User: How can a binder cover a patch of leucines, isoleucines and methionines while also suiting the lysines and backbone groups around it? The target is a winged helix-turn-helix transcriptional regulator from Deferribacterales.

Target sequence: MNIYDIYAEKLKVLGHPIRLQLVHGLSKKECNVTKISEMMSIPQAIISRHLSLLKNAGIVEGERDKNVICYKVIDEKIRKIVDILMEEEE

Starting minibinder, 78 residues: SGWREQAARLERELKAAHRGYMRKAAGDPEMRRFIERAFAKHLRAFRAARAAGKSLDTLQDIIYLFKFEVFFKYKERQ

Co-folded model of the target and the binder:
Amino acid sequence: MNIYDIYAEKLKVLGHPIRLQLVHGLSKKECNVTKISEMMSIPQAIISRHLSLLKNAGIVEGERDKNVICYKVIDEKIRKIVDILMEEEE
Amino acid sequence: SGWREQAARLERELKAAHRGYMRKAAGDPEMRRFIERAFAKHLRAFRAARAAGKSLDTLQDIIYLFKFEVFFKYKERQ
């Protein structure tokens, strides 16, 4: 798989408002899906589906800590792209 | 139980989420101002999407975007 195929797939997965917001938020601070679901009253299945798509594309990584999984952004180029897109204007 | 009825239910859900977050932020004026600004933005987007006849999935996603914005603001402050 060449670099164009890799990043075309990542950009396709990133092309969803919820997934963009998750990547932006996780790039600032990692967090676990159970915490999000409980605090925000969002069905865990909804959160898990979006995170699974991001993980399968290599944008985020889940780290198991006992009975929770914490997610963080691991693709630095994607992090930089999202930072540029969400950059506040001066 | 058509689109119009479900869209109205979703708008009530968005407003209920706002009220819940404001109660949790009692005694935190900065967080309350953030929640109010986030709510105003997402309510505006929701009503525009509703008036445009957007899908129920699109309307539901605006509610999730509001909830995620509030959640990540809480995380930032901890």

Expert: The binder lays helix 3 across that patch, with helix 1 reaching one edge. All structures and effects here come from computation, not from experiment. Each candidate is compared with the template, meaning the best design so far.

User: What happens with F to L at position 68 and K to E at position 75?

Expert: The pair is expected to help greatly, and this candidate becomes the template. The smaller L68 keeps the target's Q21, L22, I42 and I47 but gives up I18 and I36. K75 lay against the target's K29, like charge beside like, whereas E75 forms a salt bridge with its K35. The binder's D61 also gains a hydrogen bond to target H16. Better charge matching is plausible, but neither substitution can be credited alone.

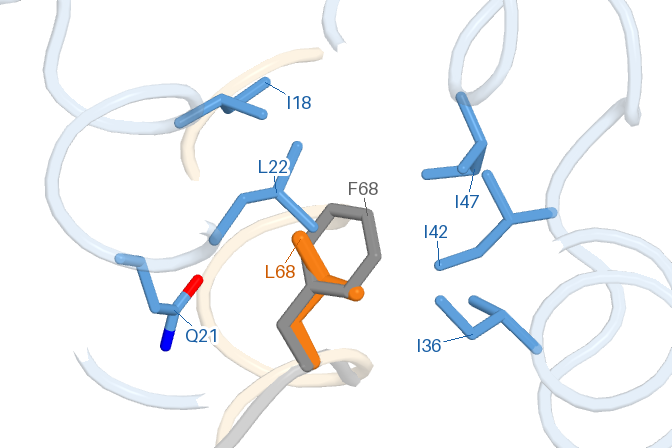
F to L at position 68, with the old side chain gray, the new one orange, and target I18, Q21, L22, I36, I42 and I47 blue. Throughout, dashed lines are the polar contacts of just the one model drawn; the text counts only contacts that most of the models share.

User: And F to D at position 71?

Expert: That is expected to hurt badly. The ring covers the target's C31, K35, I36, M39 and M40, and with aspartate no reliable binding arrangement emerges. Burying a charge on this largely nonpolar surface is probably too costly.

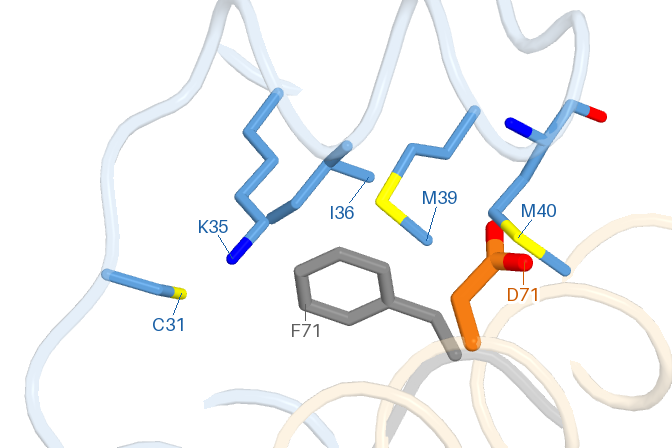
F to D at position 71, laid onto the template's pose, with target C31, K35, I36, M39 and M40.

User: What about F to D at position 72?

Expert: It too is expected to hurt greatly. F72 rests on the target's L22 and G25, while the aspartate candidate cannot be placed with confidence. A short carboxylate likely makes a poor cover for those residues.

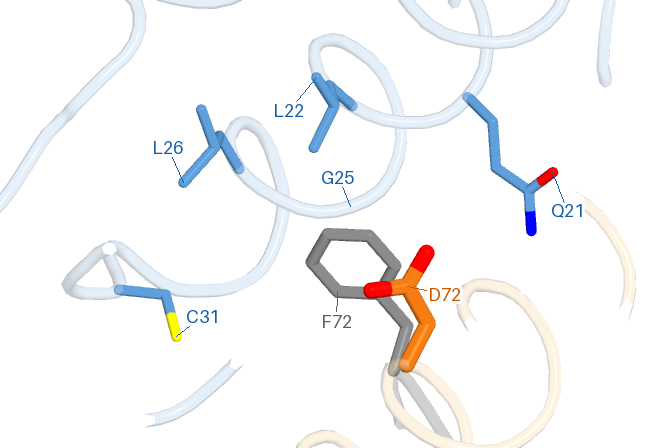
F to D at position 72, near target L22, G25, L26 and C31.

User: How does F to M at position 71 fare?

Expert: Methionine is expected to hurt severely. It retains the target's C31, I36 and M40 but loses K35 and M39. Nearby binder residues gain contacts, though D61 loses its bond to target H16. Being nonpolar seems insufficient here without the ring's breadth.

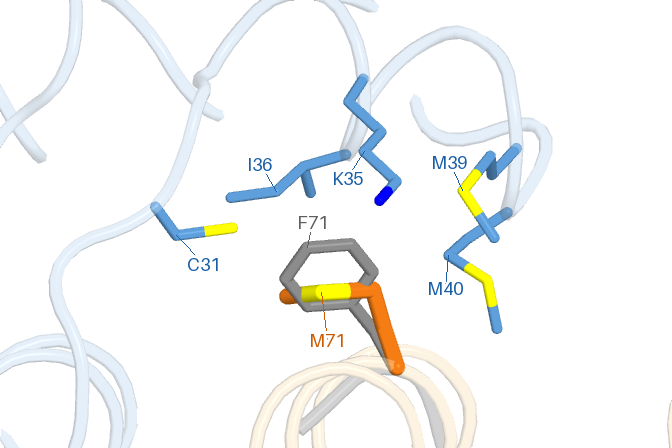
F to M at position 71, with target C31, K35, I36, M39 and M40.

User: Suppose Y to W at position 64 comes with K to L at position 67?

Expert: Together they are expected to hurt. W64 keeps the target's I42, P43 and I46 but leaves I18. L67 still touches target M40 and I42, yet lacks the amine that bonded to the S41 backbone. The binder's Y21 and D61 lose hydrogen bonds too. Either substitution could be responsible.

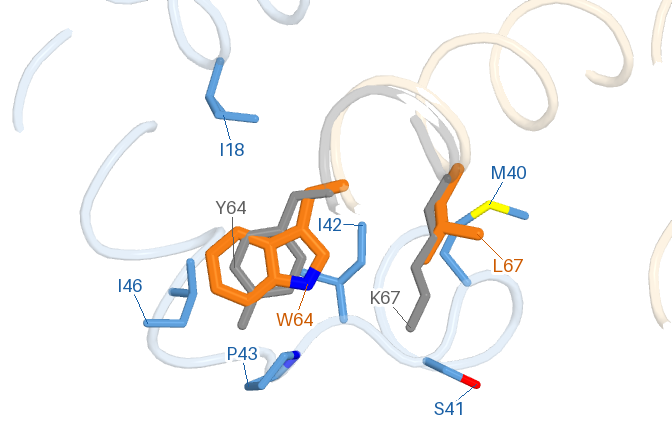
Y to W at position 64 and K to L at position 67, with target I18, M40, S41, I42, P43 and I46.

User: And D to E at position 61 with K to R at position 67?

Expert: This candidate is expected to hurt binding, although both charges are preserved. E61 stays against the target's I18 but loses the bond to H16. R67 bonds to the backbone of target M40 instead of S41 and leaves I42. Reach and shape may matter at either position.

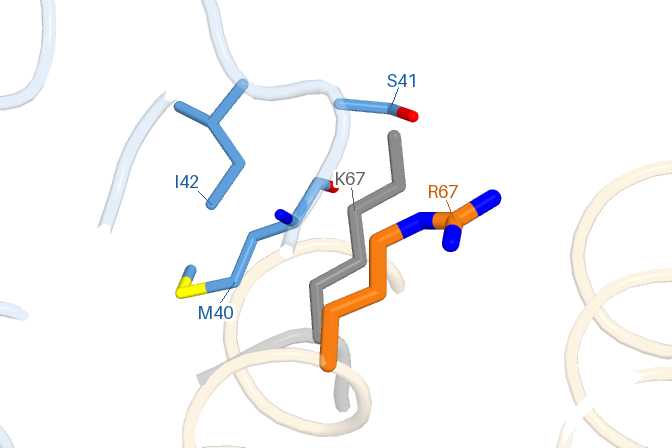
K to R at position 67, beside target M40, S41 and I42.

User: What does K to M at position 24 do?

Expert: It is expected to help, and it is carried forward. Lysine only grazes the target's M39 from helix 1, whereas methionine settles against it, as does the binder's Y74. A flexible, uncharged side chain probably extends the nonpolar interface.

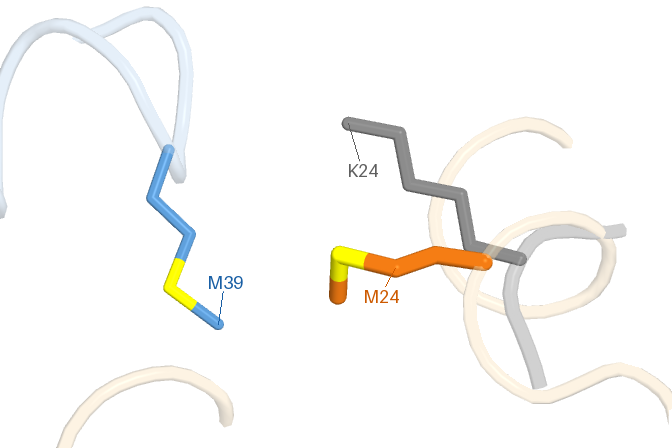
K to M at position 24, beside target M39.

User: How about Y to S at position 64?

Expert: Serine is expected to hurt a great deal. Tyrosine spans the target's I18, I42, P43 and I46, while serine scarcely reaches the surface, likely leaving that patch uncovered. The binder's M24 also loses target M39.

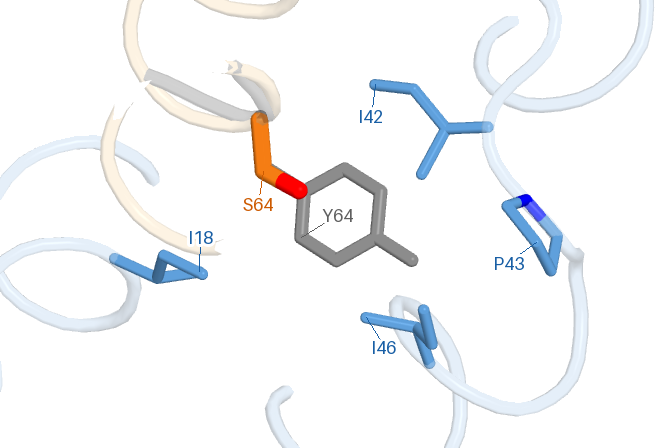
Y to S at position 64, with target I18, I42, P43 and I46.

User: And Y to F at position 64?

Expert: Removing just the hydroxyl is expected to hurt, though less than serine. Phenylalanine touches the same target residues, and tyrosine shows no hydrogen bond to lose, so the local contacts do not explain this. Farther away, the binder's M24 again leaves target M39.

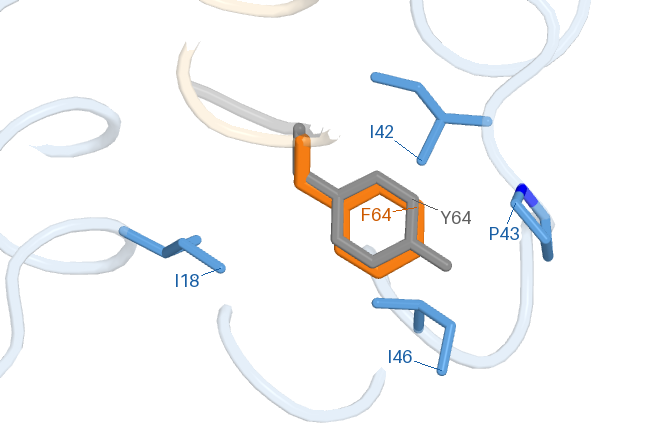
Y to F at position 64, with target I18, I42, P43 and I46.

User: What follows from E to K at position 69?

Expert: The expected effect is neutral, so the template stays. Glutamate merely brushes the target's Q21, and lysine brushes its Q21 and E89. Such faint contact may be why either charge is tolerated.

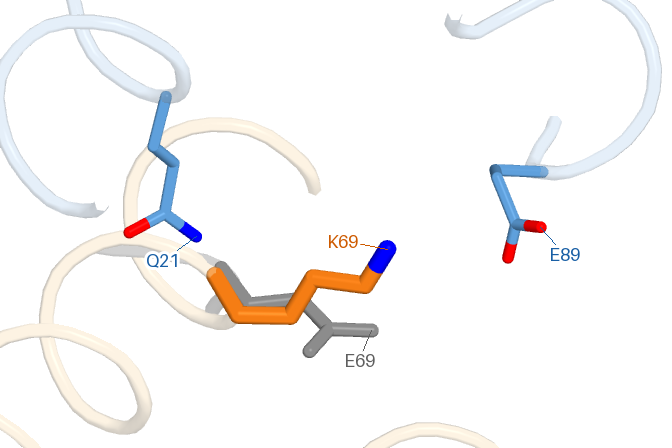
E to K at position 69, near target Q21 and E89.

User: What of L to V at position 65 with F to L at position 71?

Expert: These are expected to hurt greatly. V65 keeps the target's P17 and I18 and a backbone hydrogen bond to Q21, but no longer nestles against that glutamine. L71 loses target C31 and K35, and the binder's E75 loses a salt bridge with target K29. Both smaller side chains appear to cover less, and their effects cannot be separated.

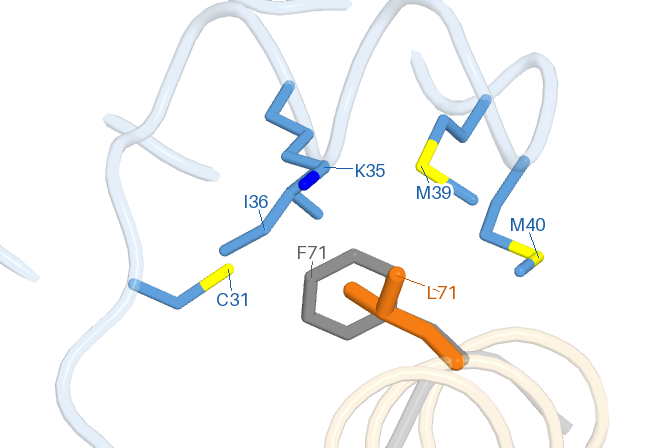
F to L at position 71, with target C31, K35, I36, M39 and M40.

User: How does Y to L at position 21 compare?

Expert: Leucine is expected to help, and it joins the template. It stays against the target's M40 while giving up tyrosine's hydrogen bond to that residue's backbone. The binder's K67 now bonds there, so leucine may preserve the nonpolar contact while letting lysine take the polar role.

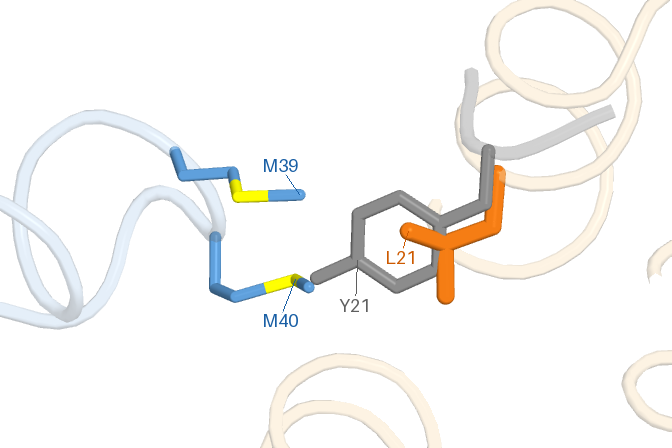
Y to L at position 21, beside target M39 and M40.

User: And L to Y at position 68?

Expert: This is expected to hurt. Tyrosine adds the target's I18 and I36 to leucine's contacts, but the binder's D61, Y64 and V70 lose their respective contacts with target H16, P43 and M40. The larger ring may displace its neighbors.

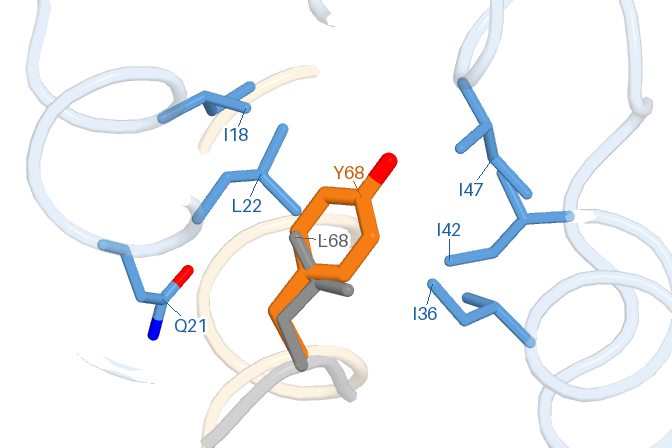
L to Y at position 68, among target I18, Q21, L22, I36, I42 and I47.

User: What about K to V at position 67?

Expert: Valine is expected to hurt severely. It still touches the target's M40 and I42, but cannot replace lysine's hydrogen bonds to the M40 and S41 backbone. The binder's Y64 and V70 also lose some packing. Lysine's long stem and amine tip seem suited to doing both jobs.

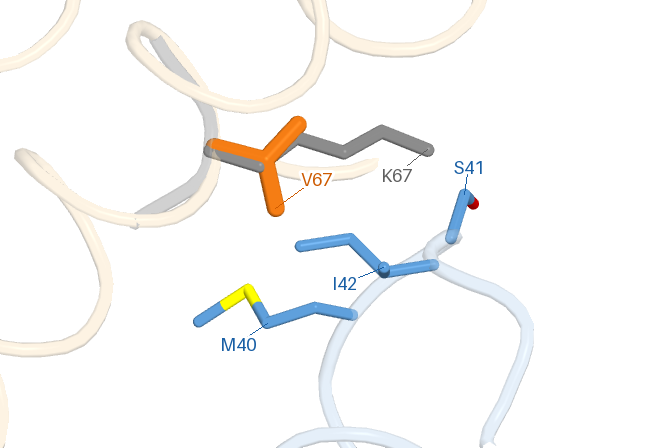
K to V at position 67, beside target M40, S41 and I42.

User: Suppose M to Q at position 24 accompanies E to I at position 69?

Expert: The combination is expected to hurt. I69 lies more firmly on the target's Q21 than glutamate does, but Q24 finds no lasting partner, and target M39 loses both it and the binder's Y74. Uncovering M39 is a plausible cause, though the pair does not isolate it.

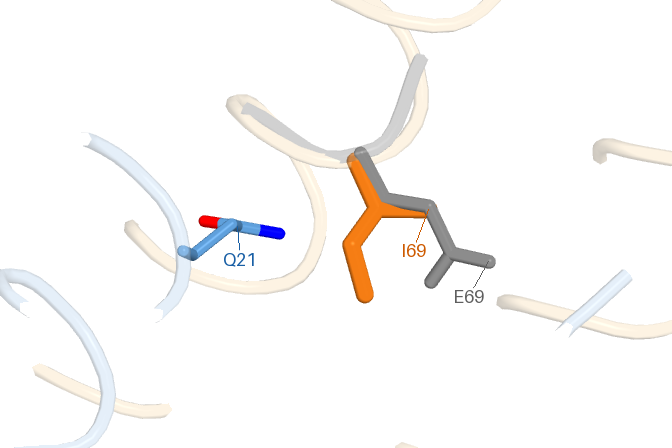
E to I at position 69, beside target Q21.

User: What happens with E to W at position 75?

Expert: It is expected neither to help nor to hurt, so E75 stays. Tryptophan trades salt bridges with the target's K29 and K35 for packing against those lysines and C31, plus a hydrogen bond to the E30 backbone. The two kinds of interaction seem to balance.

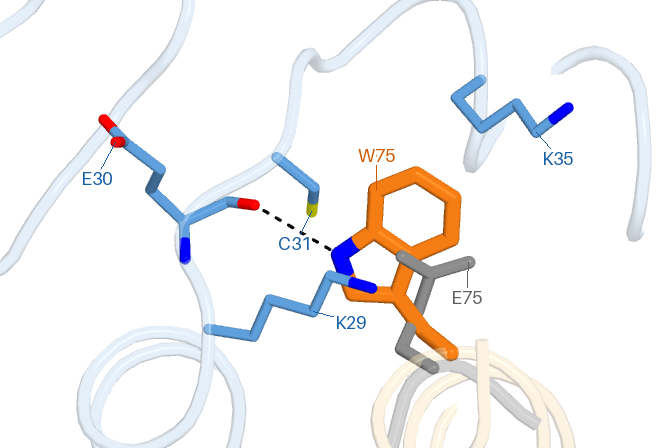
E to W at position 75, with target K29, E30, C31 and K35.

User: Which candidate is best overall?

Expert: The one carrying Y to L at position 21, K to M at position 24, F to L at position 68 and K to E at position 75. It is predicted to bind far better than the start, with a confidently modelled interface.

Its sequence: SGWREQAARLERELKAAHRGLMRMAAGDPEMRRFIERAFAKHLRAFRAARAAGKSLDTLQDIIYLFKLEVFFKYEERQ

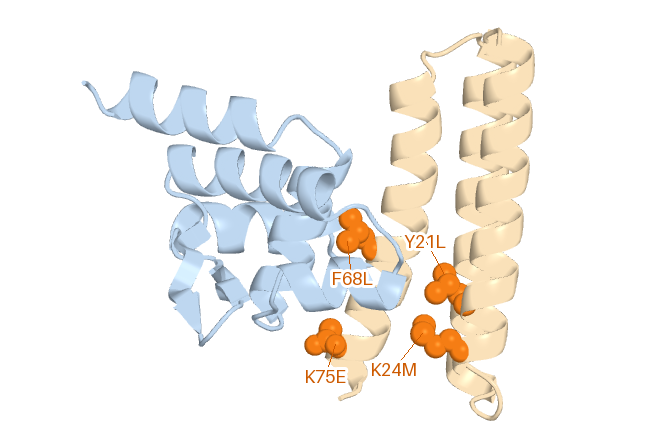
The whole final complex, with the target pale blue, the binder pale orange and the side chains that differ from the start as orange spheres.

User: So what does this target want from a binder?

Expert: The predictions favor a fitted nonpolar face on helix 3: tyrosine at 64, phenylalanine at 71 and 72, and leucine over tyrosine at 68. They favor lysine at 67, reaching the backbone of the target's M40 and S41, and on helix 1, leucine at 21 and methionine at 24 against target M40 and M39. The binder's D61 and L65 look worth keeping, though they change only in paired substitutions. Position 75 accepts glutamate or tryptophan beside the target's lysines, and 69 tolerates either charge.

They disfavor aspartate at 71 or 72, losing the ring at 64 or 71, and replacing the amine at 67 with a purely nonpolar side chain.